# Side-chain swaps in a minibinder against 2-hydroxychromene-2-carboxylate isomerase

The target is 2-hydroxychromene-2-carboxylate isomerase from Pseudomonadota.

Target sequence: MRPIVWYFDFVSPFAYIGLHRLRELPRGLAIEYRPVLFAGLLNQWGQKGPAEIESKRRYTYRWCHWWARSLGIPLRFPAGHPFNPLHHLRLAIACGCAPEAVRRIFDAIWTTGGDAAAPSAFGQLALELGVDAARLGSPEVKDGLRRNTDEAAARGVFGVPTFDVEGELFWGADSIDFVRAFLADPSVLRNPEMRRLDGLPVAAARRS

Starting minibinder sequence: SELLEKIERSKDRFFKEMKLFLVIILEESENEEEAFEKFKKVFRENVGSKYEASDEEIREVFEDILENAKKYGVKFK

This is the structural model for those sequences.
Amino acid sequence: MRPIVWYFDFVSPFAYIGLHRLRELPRGLAIEYRPVLFAGLLNQWGQKGPAEIESKRRYTYRWCHWWARSLGIPLRFPAGHPFNPLHHLRLAIACGCAPEAVRRIFDAIWTTGGDAAAPSAFGQLALELGVDAARLGSPEVKDGLRRNTDEAAARGVFGVPTFDVEGELFWGADSIDFVRAFLADPSVLRNPEMRRLDGLPVAAARRS
Amino acid sequence: SELLEKIERSKDRFFKEMKLFLVIILEESENEEEAFEKFKKVFRENVGSKYEASDEEIREVFEDILENAKKYGVKFK
């Protein structure tokens, strides 16, 4: 089986919760951590993010706080949300997307209540992770994030977090049980009703 | 400049940090002057008691780091 690809952005509290839930997957799976710019996905698909609708933003924060608490996951929202995650995403790429680096960056953002965008705090984190300014500012790192985002959109990724398991997409931190069912028996996506759904027409369309 | 040489020779952890946070500052600034004002603020908040420096001395440090950042492709917003 190919490595599972896990698409994420540090701006998402769901991606942070999803990181903690990766331990619910069967042991021995190879997981590739792939940072993408969520704003780029929103732009590609013409979508508003959750924070762009005030009532959705309010509900999202309440739900994520409650959900993390119910799961025993330490979570404290940063001093402002959404924040610009661009440099954190590039930092992950500069670290080769190593799982421990990704976790360390998520923890820096989602356990302190601090200003995720503060340049001095970012500089301290990047130095701790062994990344220098030349690496961070390099075209290679910047192009890597752009390619990840473009490639994710081309594969139909529309939100974070998202699993790609053998070419099948599973969206959301709450998709873990669906991923587990698919890993156990891929035919869960191929029963007659699933096949009918694959061809289900759009019967009414709303003007955008 | 004397400040720039002192910082560079120290191999100070803070000098490495200044290079890193300048990357952010440059990419979030429209132009050099906006970036300098942000850099100066961060410099004084993090270094002011260790290195007393005039605005002119801070600008020399900023300009040296900026020149190097441009060599590896960092651009203003």

All structures and binding effects described here are computational predictions, and none comes from an experiment.

Design 1. The swaps I24T and G73T together give a large predicted loss against the starting sequence, which remains the working design. Ile24, in binder helix 2, originally rests against target His87, Pro119 and Phe122, while the binder's loop residue Gly73 only grazes target Gly137 and Lys142. The variant cannot be placed reliably on the target. A hydroxyl group may suit the largely nonpolar contact at position 24 poorly, but either swap could be responsible.

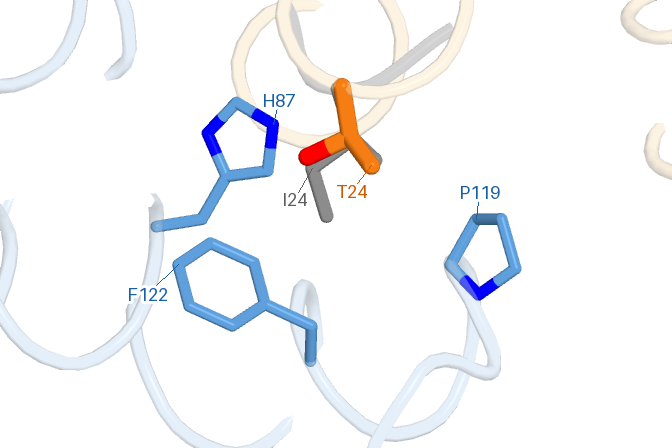
I24T overlaid on the earlier pose, with the old side chain in gray, the new one in orange and target His87, Pro119 and Phe122 in blue. Only one of the repeated predictions is pictured each time, with dashes for its possible hydrogen bonds; the description keeps to bonds found in a majority of the models.

Design 2. With L20E and V23K, the binder is predicted to bind far worse, and both swaps are dropped. In helix 2, Leu20 lies against target Ala126, Leu127, Asp132, Ala133 and Leu136, and its neighbor Val23 shares the last two. No dependable binding mode emerges for the variant, plausibly because this mostly hydrophobic patch cannot repay the cost of stripping water from charged side chains.

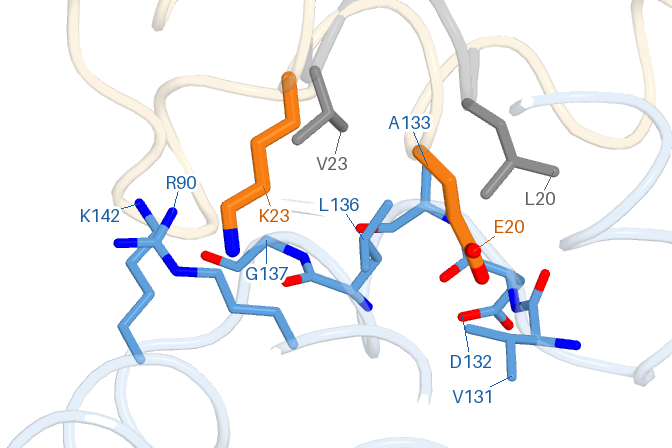
L20E and V23K overlaid on the earlier pose, near target residues including Asp132, Ala133 and Leu136.

Design 3. E28L is predicted to be highly damaging and is not kept. Glu28 of binder helix 2 makes only glancing contact with target Asn84 and His87, yet with leucine there the binder's position becomes uncertain. These polar neighbors may favor a polar partner, although such light contacts do not explain the size of the loss.

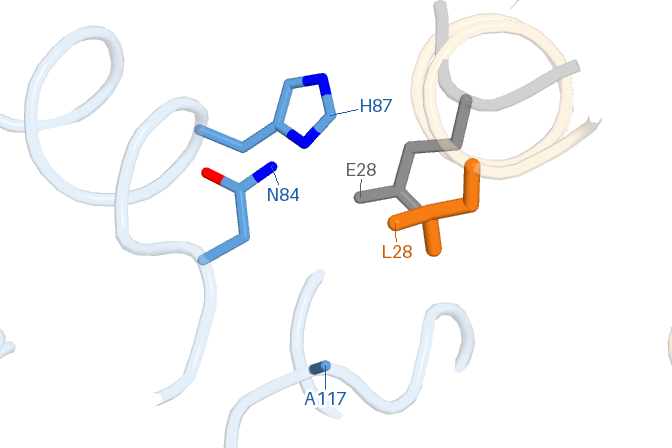
E28L beside target Asn84, His87 and Ala117.

Design 4. The I24V variant outperforms the starting sequence by a wide margin in silico and becomes the working design. Valine keeps isoleucine's contacts with target His87 and Phe122 but gives up Pro119. Elsewhere, binder Glu17, Glu28 and Val42 gain contacts with target Gly123, His87 and Pro119, respectively. Removing one carbon while staying hydrophobic may let the helix settle more closely against the target.

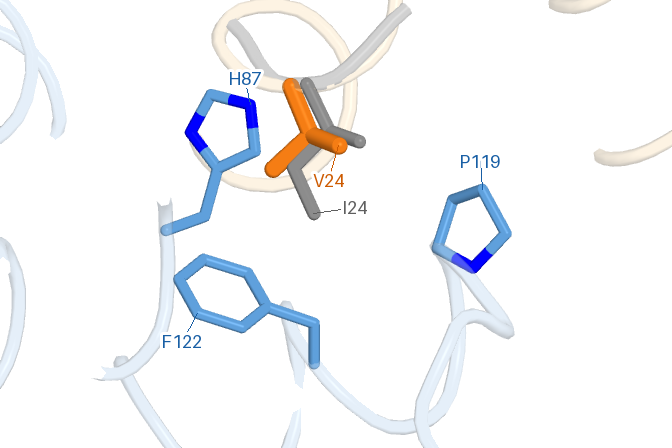
I24V with target His87, Pro119 and Phe122.

Design 5. Combining R13N and F14K yields a predicted gain, and both swaps are carried forward. Binder Asn13, in the loop before helix 2, touches target Leu127 as arginine did, and position 14 has no lasting target contact with either side chain. Binder Glu17 gains a hydrogen bond to target Gln124, and binder Val24 and Val42 reach target Pro119 and Ser120, respectively, while binder Glu27 loses its packing against target His87. The benefit may come from a small shift of the helix, and neither swap can be credited alone.

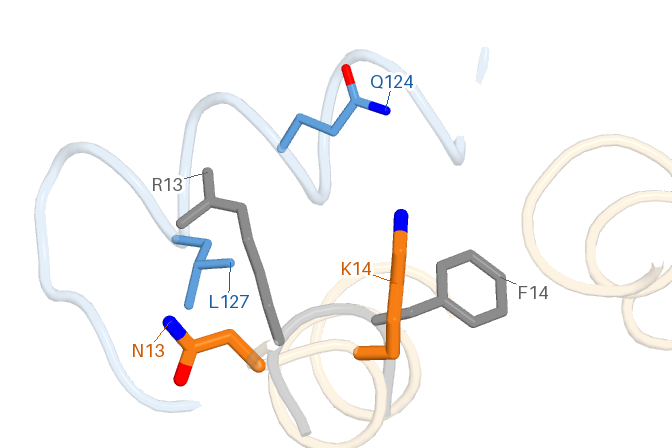
R13N and F14K with target Gln124 and Leu127.

Design 6. E17L is predicted to destabilize the complex, so the working design keeps Glu17. Leucine at this helix 2 position still meets target Gly123 and Gln124 and adds Leu127, but its side chain cannot hydrogen-bond to Gln124. Farther along, target His87 loses its hydrogen bond with binder Glu27 and its packing with binder Glu28. New packing by binder Leu17, Phe21 and Glu27 apparently fails to compensate in this setting.

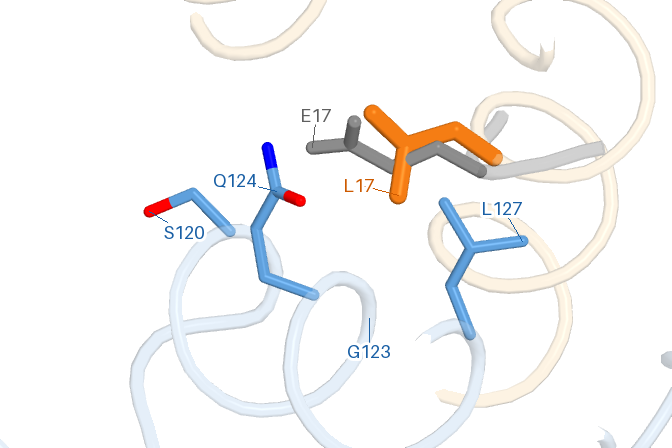
E17L among target Ser120, Gly123, Gln124 and Leu127.

Design 7. The pair F21L and E28Q underperforms severely in silico and is set aside. In binder helix 2, Leu21 retains phenylalanine's contact with target Pro119. Glu28 in the working design both presses against target His87 and hydrogen-bonds to it, whereas Gln28 merely brushes His87, Ala117 and Pro119. The hydrogen bond from binder Glu17 to target Gln124 also disappears. The lost polar contacts may contribute, but this design does not separate the two swaps.

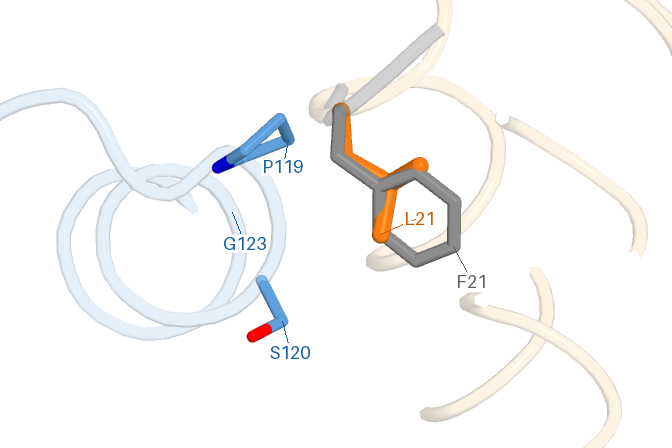
The F21L swap of this pair, with target Pro119, Ser120 and Gly123.

Design 8. F21L alone also produces a large predicted loss, and Phe21 stays. The leucine touches target Pro119 and Gly123, but binder Val24 and Ile25 both come away from Pro119, and binder Glu17 again loses its hydrogen bond to target Gln124. Contacts gained by binder Leu20, Val23 and Glu27 do not offset this. Leucine's shape may seat the helix differently, and this swap could suffice to explain design 7.

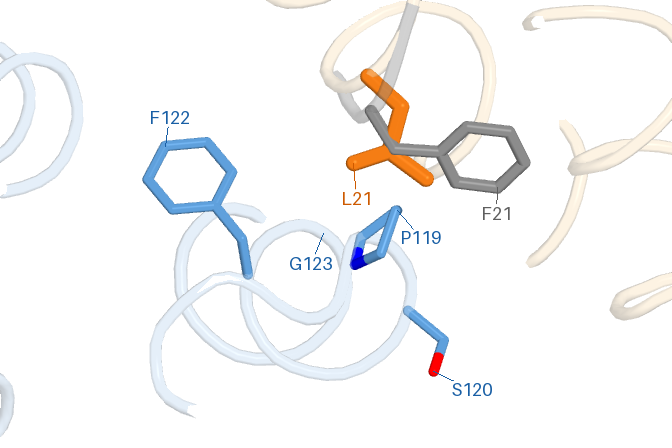
F21L facing target Pro119, Ser120, Phe122 and Gly123.

Design 9. With L26I and E52K, the binder is predicted to bind better, and both swaps join the working design. Neither position 26, in helix 2, nor position 52, in a loop, holds a persistent contact with the target before or after. The only interface change is that binder Val24 leaves target Pro119, so the contacts do not explain the gain. An effect on the binder's own packing or charge is possible.

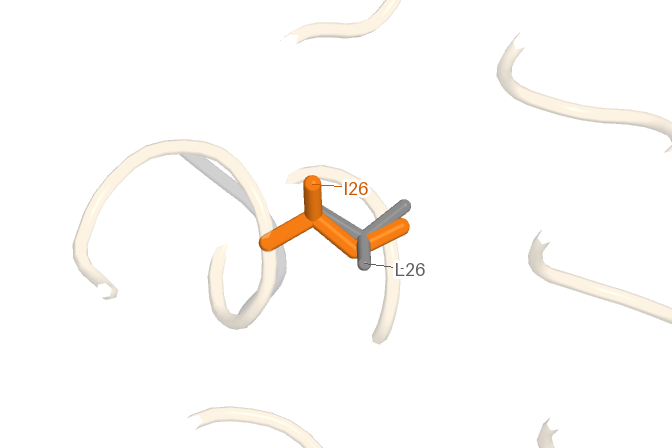
L26I, with no target residue near enough to be drawn.

Design 10. E17L together with F21I is predicted to be tolerated, with essentially no change, and the working design stays as it is. Binder Leu17 keeps contact with target Gly123 and Gln124 without the hydrogen bond, and binder Ile21 covers target Pro119 and Ser120 as Phe21 does. Binder Val24 regains target Pro119, and packing against target His87 passes from binder Glu28 to Glu27. An aromatic ring at position 21 thus seems dispensable in this combination, though the contacts do not show why the earlier cost of E17L is no longer evident.

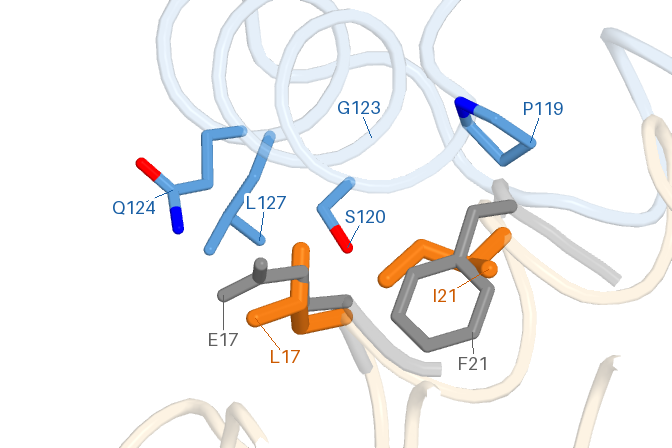
E17L and F21I along target Pro119, Ser120, Gly123, Gln124 and Leu127.

Design 11. Introducing L20I and E28V leads to a predicted loss, and neither is retained. Binder Ile20 keeps leucine's contacts with target Ala126, Leu127, Asp132 and Ala133 and adds Phe122 and Gly123. Binder Val28 only skims target Asn84 and His87, giving up glutamate's hydrogen bond and packing with the histidine. A cost at position 28 would agree with design 3, although a contribution from L20I cannot be excluded.

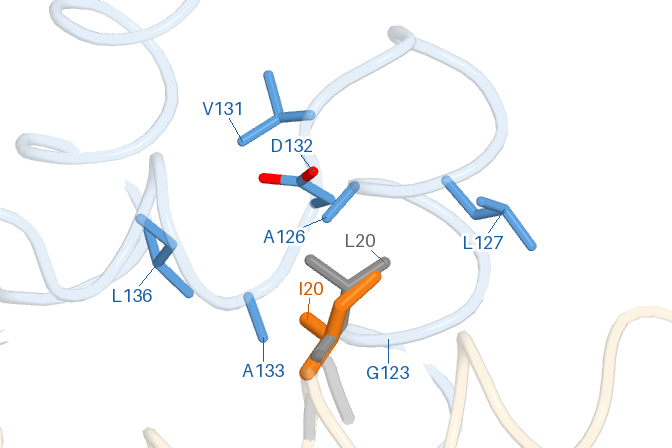
L20I amid target residues including Ala126, Leu127, Asp132 and Ala133.

Design 12. The variant carrying K11G and F21I underperforms the working design in silico and is discarded. Binder position 11 lies in a loop and has no stable target contact as lysine or glycine. Binder Ile21 keeps target Pro119 and Ser120 and adds Gly123, while binder Leu20 gains target Leu136, so the contacts offer no clear reason for the loss. Glycine may make the loop too flexible, or isoleucine may fit less well without Leu17 in the binder.

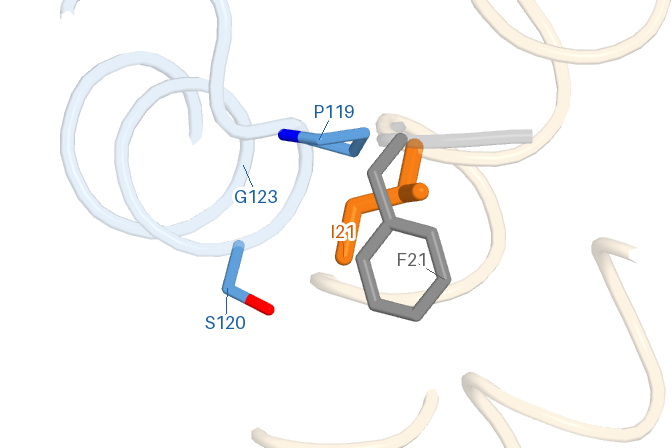
F21I next to target Pro119, Ser120 and Gly123.

Design 13. E27G is predicted to destabilize the complex greatly and is not adopted. Glu27, in binder helix 2, forms salt bridges with target Arg90 and Lys142 and a hydrogen bond with target His87. Glycine makes none of these, and binder Glu28 also stops packing against His87. The loss probably reflects the removal of a negative charge between two basic residues, perhaps compounded by glycine's low helix propensity.

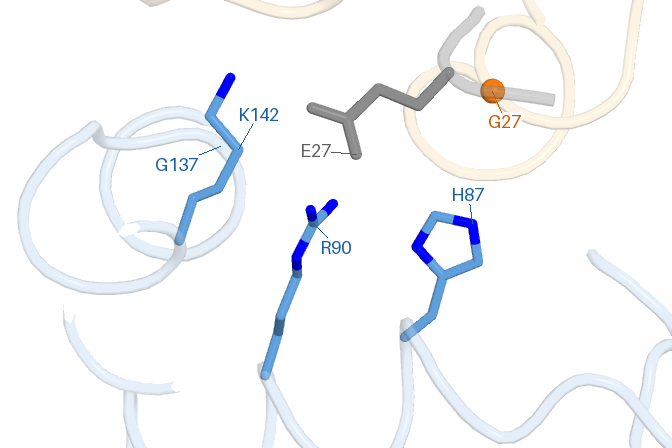
E27G with target His87, Arg90, Gly137 and Lys142.

Design 14. V47L leaves predicted binding about the same, and the working design keeps Val47. This position in binder helix 3 does not engage the target consistently with either side chain. A conservative hydrophobic swap outside the interface would be expected to matter little.

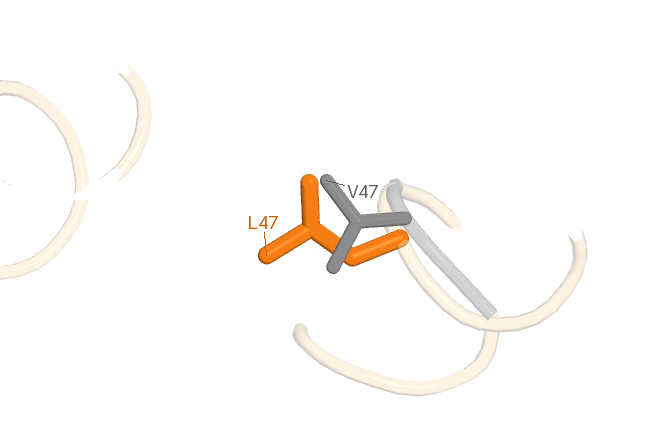
V47L, with no target residue within drawing range.

Design 15. F21D causes a large predicted loss and is rejected. Binder Phe21 lies against target Pro119 and Ser120, whereas the aspartate variant has no well-defined placement on the target. A short, charged side chain is probably a poor partner for the nonpolar proline ring.

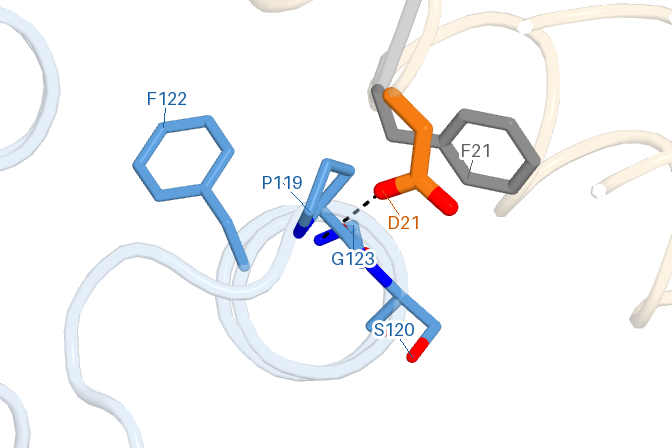
F21D with target Pro119, Ser120, Phe122 and Gly123.

Design 16. With V24G, the binder is predicted to bind far worse, so Val24 remains. The valine nestles against target His87 and Phe122, and without it no reliable complex is modelled. Glycine likely leaves a gap and may weaken the helix, which suggests that the benefit of a smaller residue in design 4 has a limit.

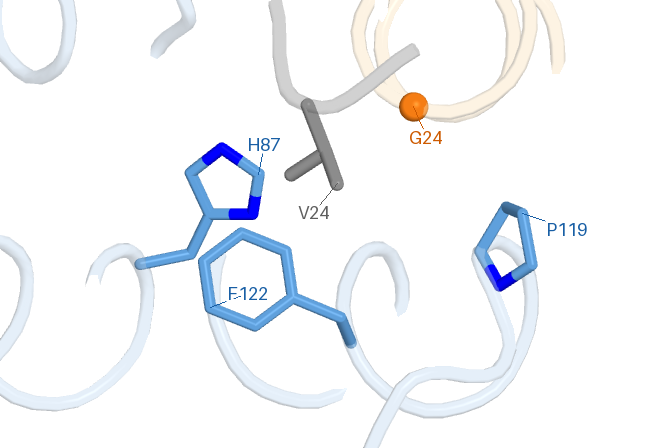
V24G opposite target His87, Pro119 and Phe122.

The best design overall is design 9, which carries R13N, F14K, I24V, L26I and E52K. It is predicted to bind far better than the starting sequence, and its interface is modelled with confidence.

Final sequence: SELLEKIERSKDNKFKEMKLFLVVIIEESENEEEAFEKFKKVFRENVGSKYKASDEEIREVFEDILENAKKYGVKFK

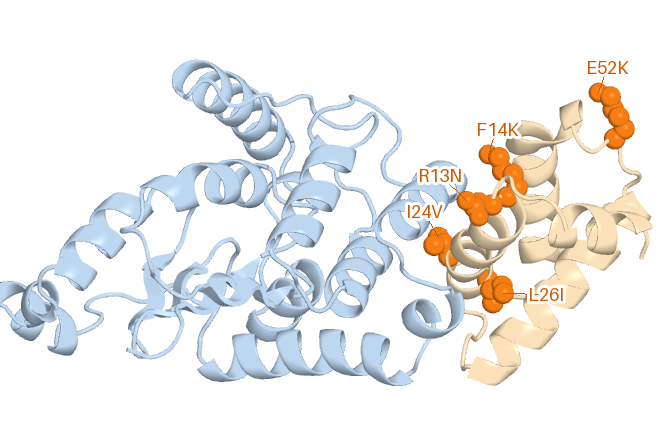
The whole final complex, with the target in pale blue, the binder in pale orange and the side chains that differ from the start as orange spheres.

The predictions favor a binder whose helix 2 presents a hydrophobic center with acidic residues at either end. In the center, binder Leu20 and Val23 cover the target patch around Ala126, Leu127, Ala133 and Leu136. Position 24 does best with a small nonpolar side chain against target His87 and Phe122, where valine far surpasses both isoleucine and glycine. Position 21 favors phenylalanine over target Pro119 and Ser120, with isoleucine tolerated in only one of its two pairings.

On the flanks, the predictions favor binder Glu27 paired with target Arg90 and Lys142, binder Glu28 hydrogen-bonded to target His87 and, less strictly, binder Glu17 hydrogen-bonded to target Gln124. They disfavor charging positions 20 and 23 together, leucine or aspartate at 21, glycine at 24 or 27, and aliphatic residues at 28. Added contacts alone are a poor guide, since several designs gain packing and still lose predicted affinity.